Interviewer: The target is a peptidase from an unclassified Caudoviricetes virus, with this sequence: MKIPKYKGNPQLVALWQNKLMRMIEEKELRFDIDINMVGGKITWCPFEPEFRPIVVISDDYLNTEFLNGVMAVLHEIGHYIDVNRYNYNPNIIFGEMGNLHFEISAWEHAFKLARKIGFNEFNTLRDDALFCLRTYYDQMSLWSKLDRNYGFKGEHPSWEEATERINQAHKQAVKAYKSALLRV

The starting design is a 72-residue minibinder: QEFLLSLGPNVPPKDVDIARRQYLQEKREVEEFQSNPLYKKFLSPEQYEAVLNYQKRQAAYFKKPLEEAEKQ

Here is the predicted structure of the unmutated complex.
Amino acid sequence: MKIPKYKGNPQLVALWQNKLMRMIEEKELRFDIDINMVGGKITWCPFEPEFRPIVVISDDYLNTEFLNGVMAVLHEIGHYIDVNRYNYNPNIIFGEMGNLHFEISAWEHAFKLARKIGFNEFNTLRDDALFCLRTYYDQMSLWSKLDRNYGFKGEHPSWEEATERINQAHKQAVKAYKSALLRV
Amino acid sequence: QEFLLSLGPNVPPKDVDIARRQYLQEKREVEEFQSNPLYKKFLSPEQYEAVLNYQKRQAAYFKKPLEEAEKQ
Repeated sequence: MKIPKYKGNPQLVALWQNKLMRMIEEKELRFDIDINMVGGKITWCPFEPEFRPIVVISDDYLNTEFLNGVMAVLHEIGHYIDVNRYNYNPNIIFGEMGNLHFEISAWEHAFKLARKIGFNEFNTLRDDALFCLRTYYDQMSLWSKLDRNYGFKGEHPSWEEATERINQAHKQAVKAYKSALLRV
Repeated sequence: QEFLLSLGPNVPPKDVDIARRQYLQEKREVEEFQSNPLYKKFLSPEQYEAVLNYQKRQAAYFKKPLEEAEKQ
């Protein structure tokens, strides 16, 4: 929505889409488009070890004039990395700290994954990550009504901490990209 | 089969109509979670509350744009 139209070559967006689909296949994930959804989600079955988790994404992914579909898939694969790392444990994943902590972590993963597929619009990715996280922080008062003490064992990251983590992920991705270009 | 868990979406809706549609979907997921006995059968009480609280936060996330629009 707030993400500007991509001014680069649309064939690069198609290339990034193809690399994301290969990454999803390599991780033994499934992929589905849901025209009735916004953004994306990761879906799994905690009790069927052969169930392949599903990256579900809105049809924004199909529009190569904008980057938000590609960035949303990067974010959802980032969620998969965390969910898999913690063995699909609902207490960790769905706790109040997990909800906010894992959103920041998914964007941090998104920067690393972006580099792997050659996605180079790191300023746009940072701006999208901060925009999405800001709307989460703007709603914090509503969440105090949902039993903040249950499932939350410590302080969740402040907006300042979230911003710093995203800026560091951005800085690291830009440095790594520039270093790769100079190696030629 | 019908025992699936999800994380997301957490992207702001583009407009009020999309927010309403997503809110209704999230609200339905909360209701289905509470009505399906398999979740209480397989989740501990602590796990069940963690998932339910998350789903309620998801519904609230998308309800907020509707409440803002109604003030105008």

Designer: Every structure and every effect on binding described here comes from computation, not experiment.

Interviewer: For the first trial, tell me what I18->E in the binder does to affinity for the target.

Designer: It raises the predicted affinity. In the binder's first helix, I18 only grazes the target's V38, whereas glutamate settles against it. The carbon stretch of the glutamate side chain may cover the valine while its charged tip stays in water, though that is an inference. This design becomes the template, the best so far, on which further changes are made.

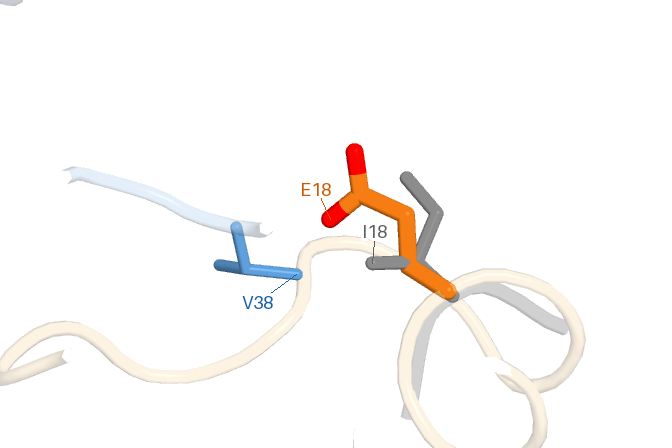
The I18->E change, with the old side chain in gray, the new one in orange and the target's V38 in blue. Only one of the repeated predictions is pictured each time, with dashes for its possible hydrogen bonds; the description keeps to bonds found in a majority of the models.

Interviewer: Is G8->S likely to make the binder stickier toward the target?

Designer: No, it is predicted to be far less sticky. G8 lies in a binder loop, skimming the target's G40 and K41. Serine presses against K41, and its neighbours rearrange: binder P9 leaves the target's M37 and V38 for H75, while binder N10 loses its hydrogen bond to H75 and forms others with the target's T135 and Y136. The loop probably needs glycine's small size or backbone freedom. G8 stays.

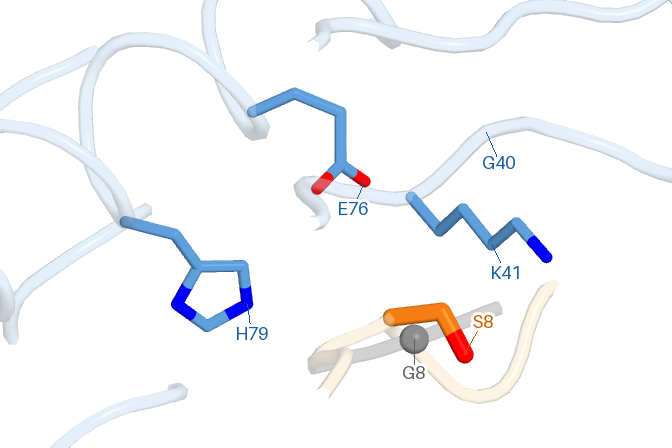
The G8->S change beside the target's G40, K41, E76 and H79.

Interviewer: Does V11->P tend to improve or spoil binding?

Designer: It tends to spoil it in the models. In the same loop, V11 rests on the target's C132, while proline meets G39 instead. Binder E46 gains a contact with the target's N91, but binder L4 and S6 both lose the target's T43, and binder L7 loses I93. Proline restricts the backbone, which may disturb the nearby strand. The template keeps V11.

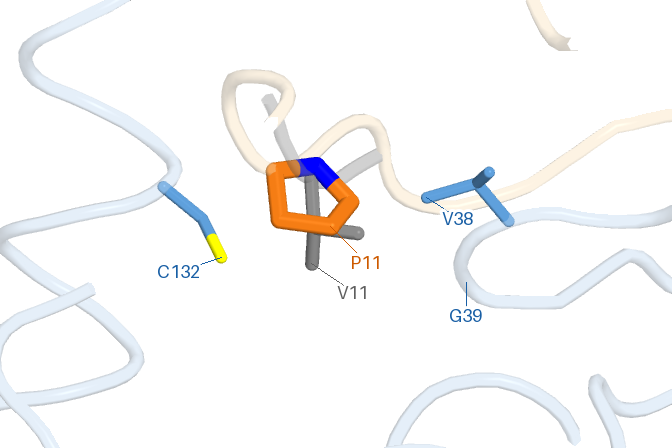
The V11->P change with the target's V38, G39 and C132.

Interviewer: What does R21->K do to the binder's affinity?

Designer: It lowers the computed affinity. R21, in the first helix, only brushes the target's N36. Lysine lies against N36 and V38 and hydrogen-bonds to the backbone of I35, which looks like progress. However, binder L7 loses the target's I93 and F94, and binder P9 loses M37. Those hydrophobic losses may outweigh the local gain, and R21 stays.

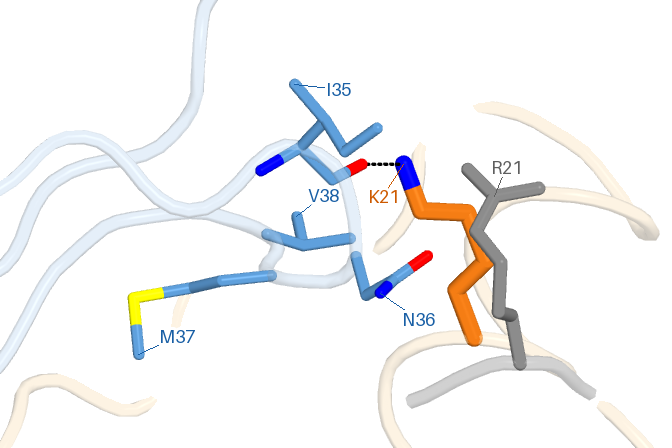
The R21->K change near the target's I35, N36, M37 and V38.

Interviewer: True or false: with Q22->I, the binder no longer binds as well as the template.

Designer: True, it is predicted to bind less well. From the first helix, Q22 both touches the target's V38 and hydrogen-bonds to its backbone. Isoleucine keeps the touch, but its side chain cannot make the bond. Binder P9 also loses the target's M37 and V38, and binder N10 its bond to H75. New contacts elsewhere, including a hydrogen bond from binder R21 to the target's M37 backbone, apparently do not compensate. The change is dropped.

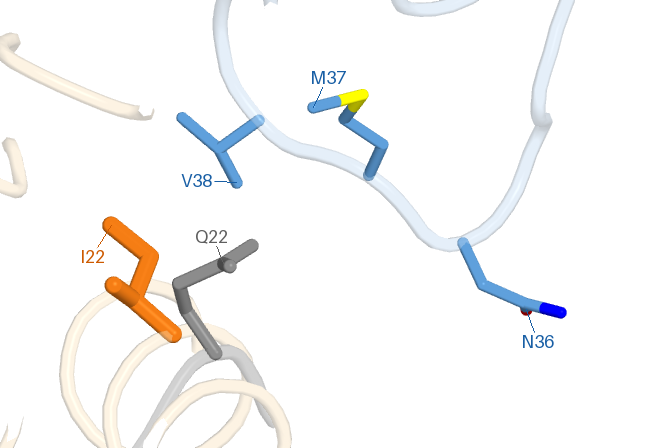
The Q22->I change with the target's N36, M37 and V38.

Interviewer: Tell me what N10->L does to affinity.

Designer: It lowers it, by prediction. In the template, this loop asparagine hydrogen-bonds to the target's H75, H79, E103 and Y136. Leucine instead leans on Y136 and W143, with only a backbone hydrogen bond to Y136, and binder L7 and P9 lose some hydrophobic contacts. A small amide that can donate and accept hydrogen bonds seems to suit this polar pocket better than a greasy side chain. N10 stays.

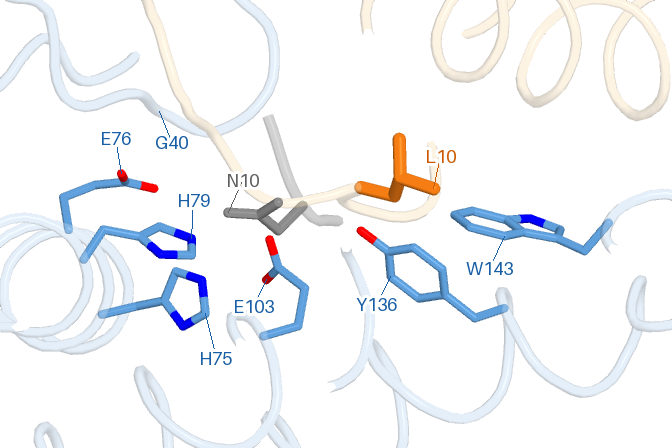
The N10->L change among target residues including H75, H79, E103, Y136 and W143.

Interviewer: Is Q22->F likely to make the binder stickier?

Designer: No, it is expected to be much less sticky. Like isoleucine, phenylalanine touches the target's V38 without bonding to its backbone. Binder P9 again loses M37 and V38, and binder L7 loses the target's F94. Both replacements point to the value of glutamine's hydrogen bond, and the bulky ring may explain the steeper fall here. The template keeps Q22.

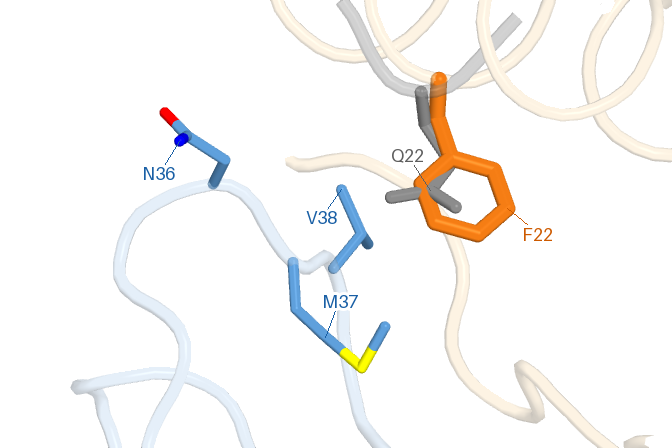
The Q22->F change with the target's N36, M37 and V38.

Interviewer: Let me know whether L7->V tends to improve or spoil binding.

Designer: It spoils predicted binding badly. L7 sits on the binder's strand, pairing backbone to backbone with the target's I42 while its side chain nestles among W44, H79, I93 and F94. Valine keeps the pairing and most of those neighbours, trading I93 for M97. In the adjoining binder loop, though, P9 loses the target's M37 and V38, and N10 its bond to H75. The shorter, beta-branched side chain may fill the pocket less well, but the contacts do not fully explain so large a drop. L7 stays.

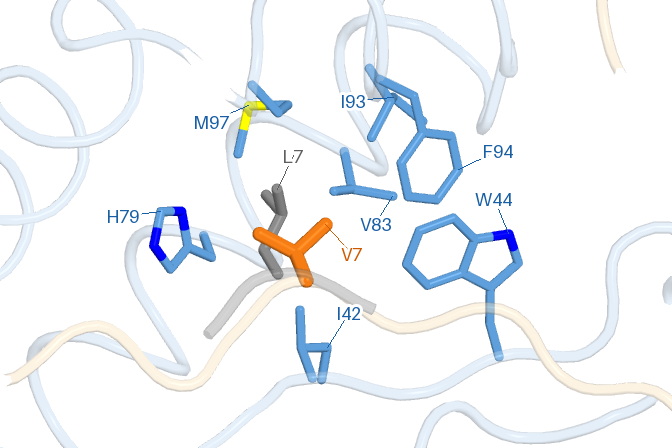
The L7->V change among target residues including I42, W44, H79, I93, F94 and M97.

Interviewer: What does P9->T do to affinity for the target?

Designer: It lowers the modelled affinity. The loop proline lies against the target's hydrophobic M37 and V38. Threonine instead touches H75 and hydrogen-bonds to E103. Meanwhile binder N10 loses its bond to H75, and binder L7 slips from the target's I93 and F94. Proline's rigid ring plausibly holds the loop in a shape that serves those neighbours, and it is retained.

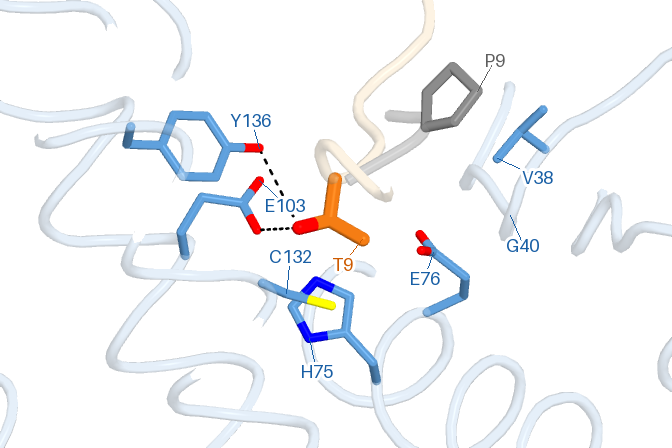
The P9->T change with target residues including V38, H75 and E103.

Interviewer: True or false: with E29->A, the binder no longer binds as well as the template.

Designer: True, the prediction is weaker binding. E29, in the first helix, forms a salt bridge with the target's K41. Alanine is short and uncharged, and makes no lasting contact with the target. Binder L7 and P9 lose contacts too, so the missing charge pair is a likely cause but perhaps not the only one. E29 stays.

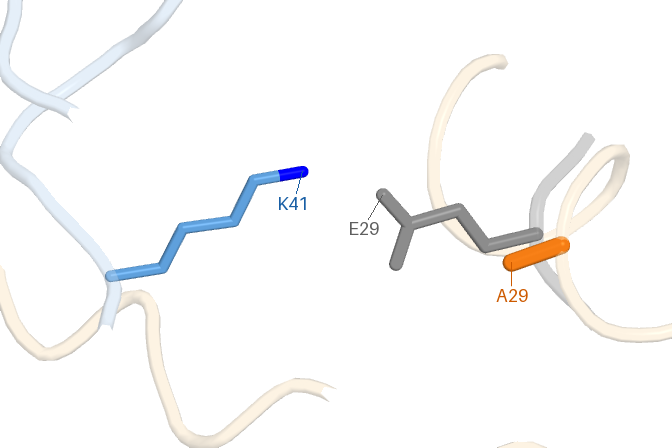
The E29->A change with the target's K41.

Interviewer: Tell me what F3->V does to affinity.

Designer: It raises the predicted affinity. In the loop at the binder's N-terminus, phenylalanine and valine both rest on the target's F47, so that contact needs no aromatic ring. With valine, binder E2 comes to lie against the target's F51, though also near the like-charged E48. The smaller side chain may let this end of the chain settle closer. V3 joins E18 in the template.

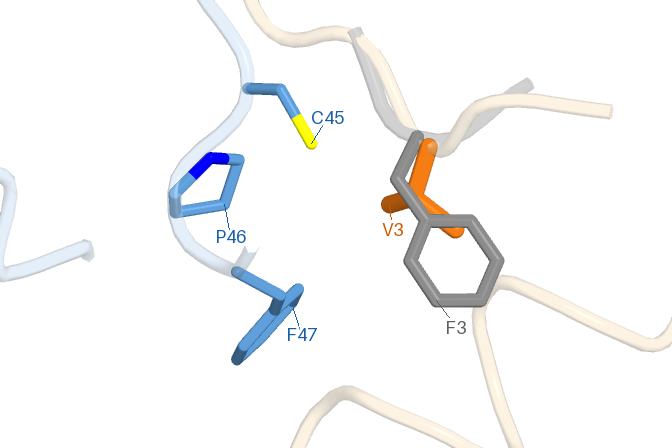
The F3->V change beside the target's C45, P46 and F47.

Interviewer: Is R57->M likely to make the binder stickier?

Designer: No, predicted binding is about unchanged. R57, in the third helix, lies along the target's W143 and L146 and forms a salt bridge with D147. Methionine keeps W143 and picks up F152, giving up L146 and the bridge. The new hydrophobic contact may roughly repay what is lost. The template keeps R57.

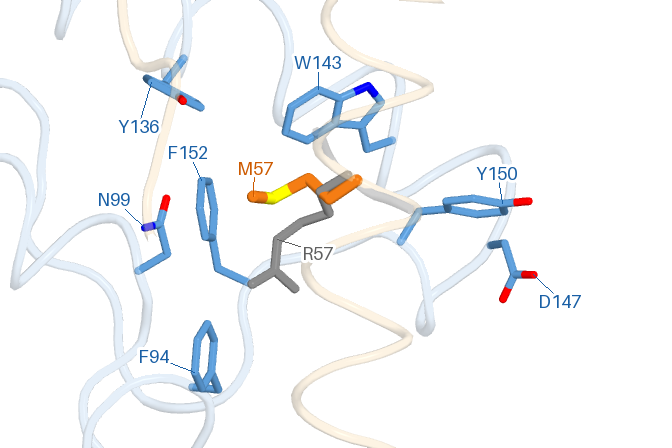
The R57->M change with target residues including W143, D147 and F152.

Interviewer: Does L4->K tend to improve or spoil binding?

Designer: It seems to do neither in the models. L4, just before the binder's strand, touches the target's T43, C45 and F51. Lysine keeps T43 and F51, presumably because its long carbon chain can stand in for leucine. With nothing gained, L4 stays.

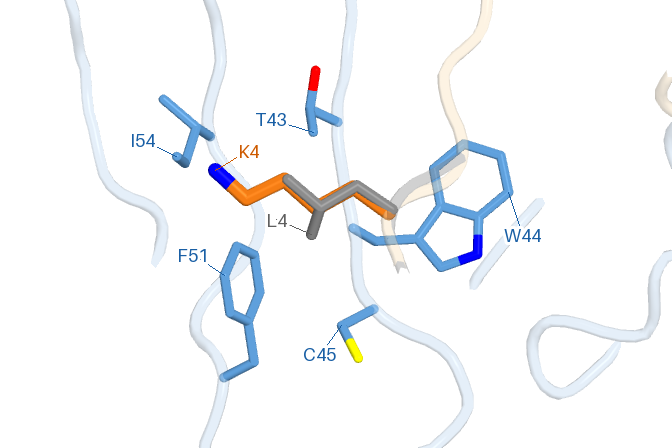
The L4->K change with target residues including T43, C45 and F51.

Interviewer: What does Y54->S do to the binder's affinity?

Designer: It lowers the computed affinity. From the third helix, Y54 spans the target's F94 and N99, while serine reaches only F94. Binder E2 also loses the target's F51, and binder A60 loses L142. The large ring probably fills space that serine leaves open, helping to seat the helix. Y54 stays.

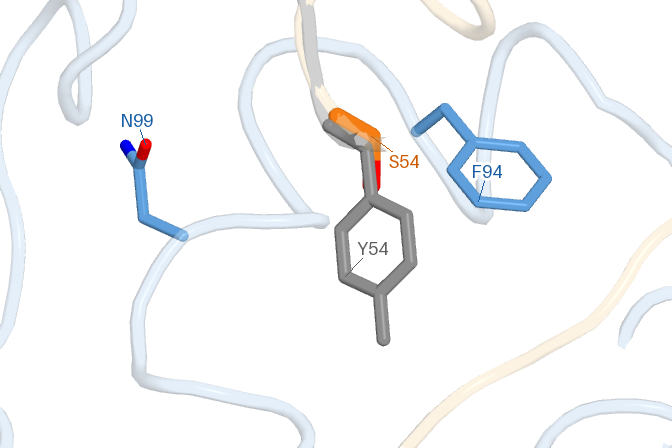
The Y54->S change with the target's F94 and N99.

Interviewer: True or false: with E2->R, the binder no longer binds as well as the template.

Designer: False, it is predicted to bind about as well. E2, in the N-terminal loop, touches the target's F51 and sits near the negative E48. Arginine keeps F51 and forms a salt bridge with E48, and binder V3 gains the target's P46. These favorable-looking contacts do not explain the flat result, although a charge pair at a mobile chain end may be worth little. The template keeps E2.

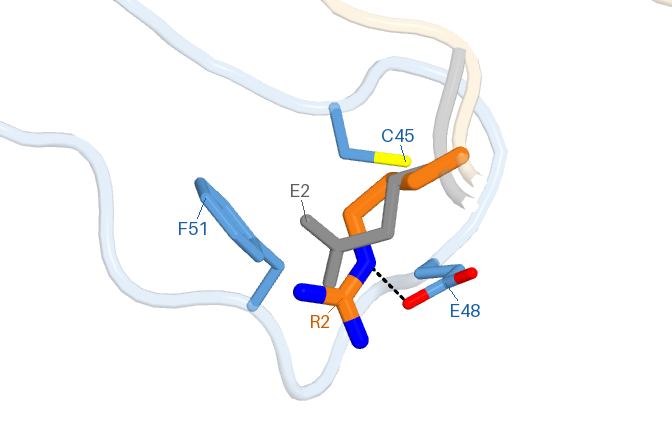
The E2->R change with the target's C45, E48 and F51.

Interviewer: Which design is best overall?

Designer: The one carrying I18->E/F3->V. It is predicted to bind far better than the start, and its interface is modelled with confidence. Its sequence is: QEVLLSLGPNVPPKDVDEARRQYLQEKREVEEFQSNPLYKKFLSPEQYEAVLNYQKRQAAYFKKPLEEAEKQ

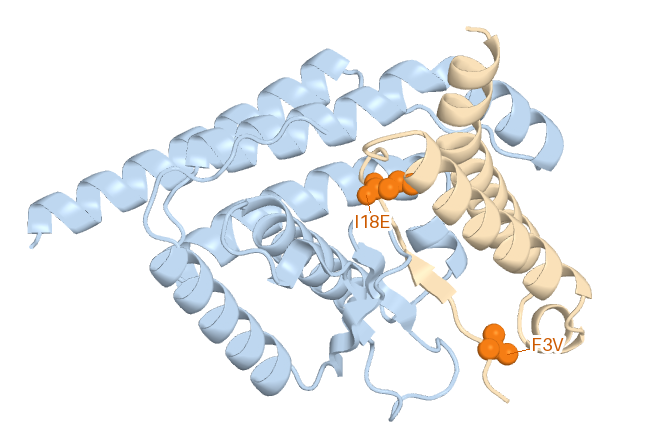
The whole final complex, with the target in pale blue, the binder in pale orange and the side chains changed by I18->E/F3->V as orange spheres.

Interviewer: What does this target want from a binder?

Designer: The predictions favor a short strand in which binder L5 and L7 pair with the backbone of the target's W44 and I42, with leucine rather than valine at position 7. In the following binder loop, they favor glycine at 8, proline at 9, a hydrogen-bonding asparagine at 10 and valine at 11.

On the binder's first helix, they favor glutamate at 18 against the target's V38, arginine over lysine at 21, glutamine at 22 to bond with the V38 backbone, and an acid at 29 facing the target's K41. Elsewhere on the binder, they prefer a compact valine to phenylalanine at 3, and a large tyrosine to serine at 54. Positions 2, 4 and 57 each tolerate the one alternative tried.

The changes to avoid most, by prediction, are adding a side chain at 8, shortening the one at 7 and placing a bulky ring at 22. More generally, the models disfavor trading the polar contacts at 10, 22 and 29 for nonpolar side chains, and a new local contact is no sign of improvement when the binder's strand and loop lose their own.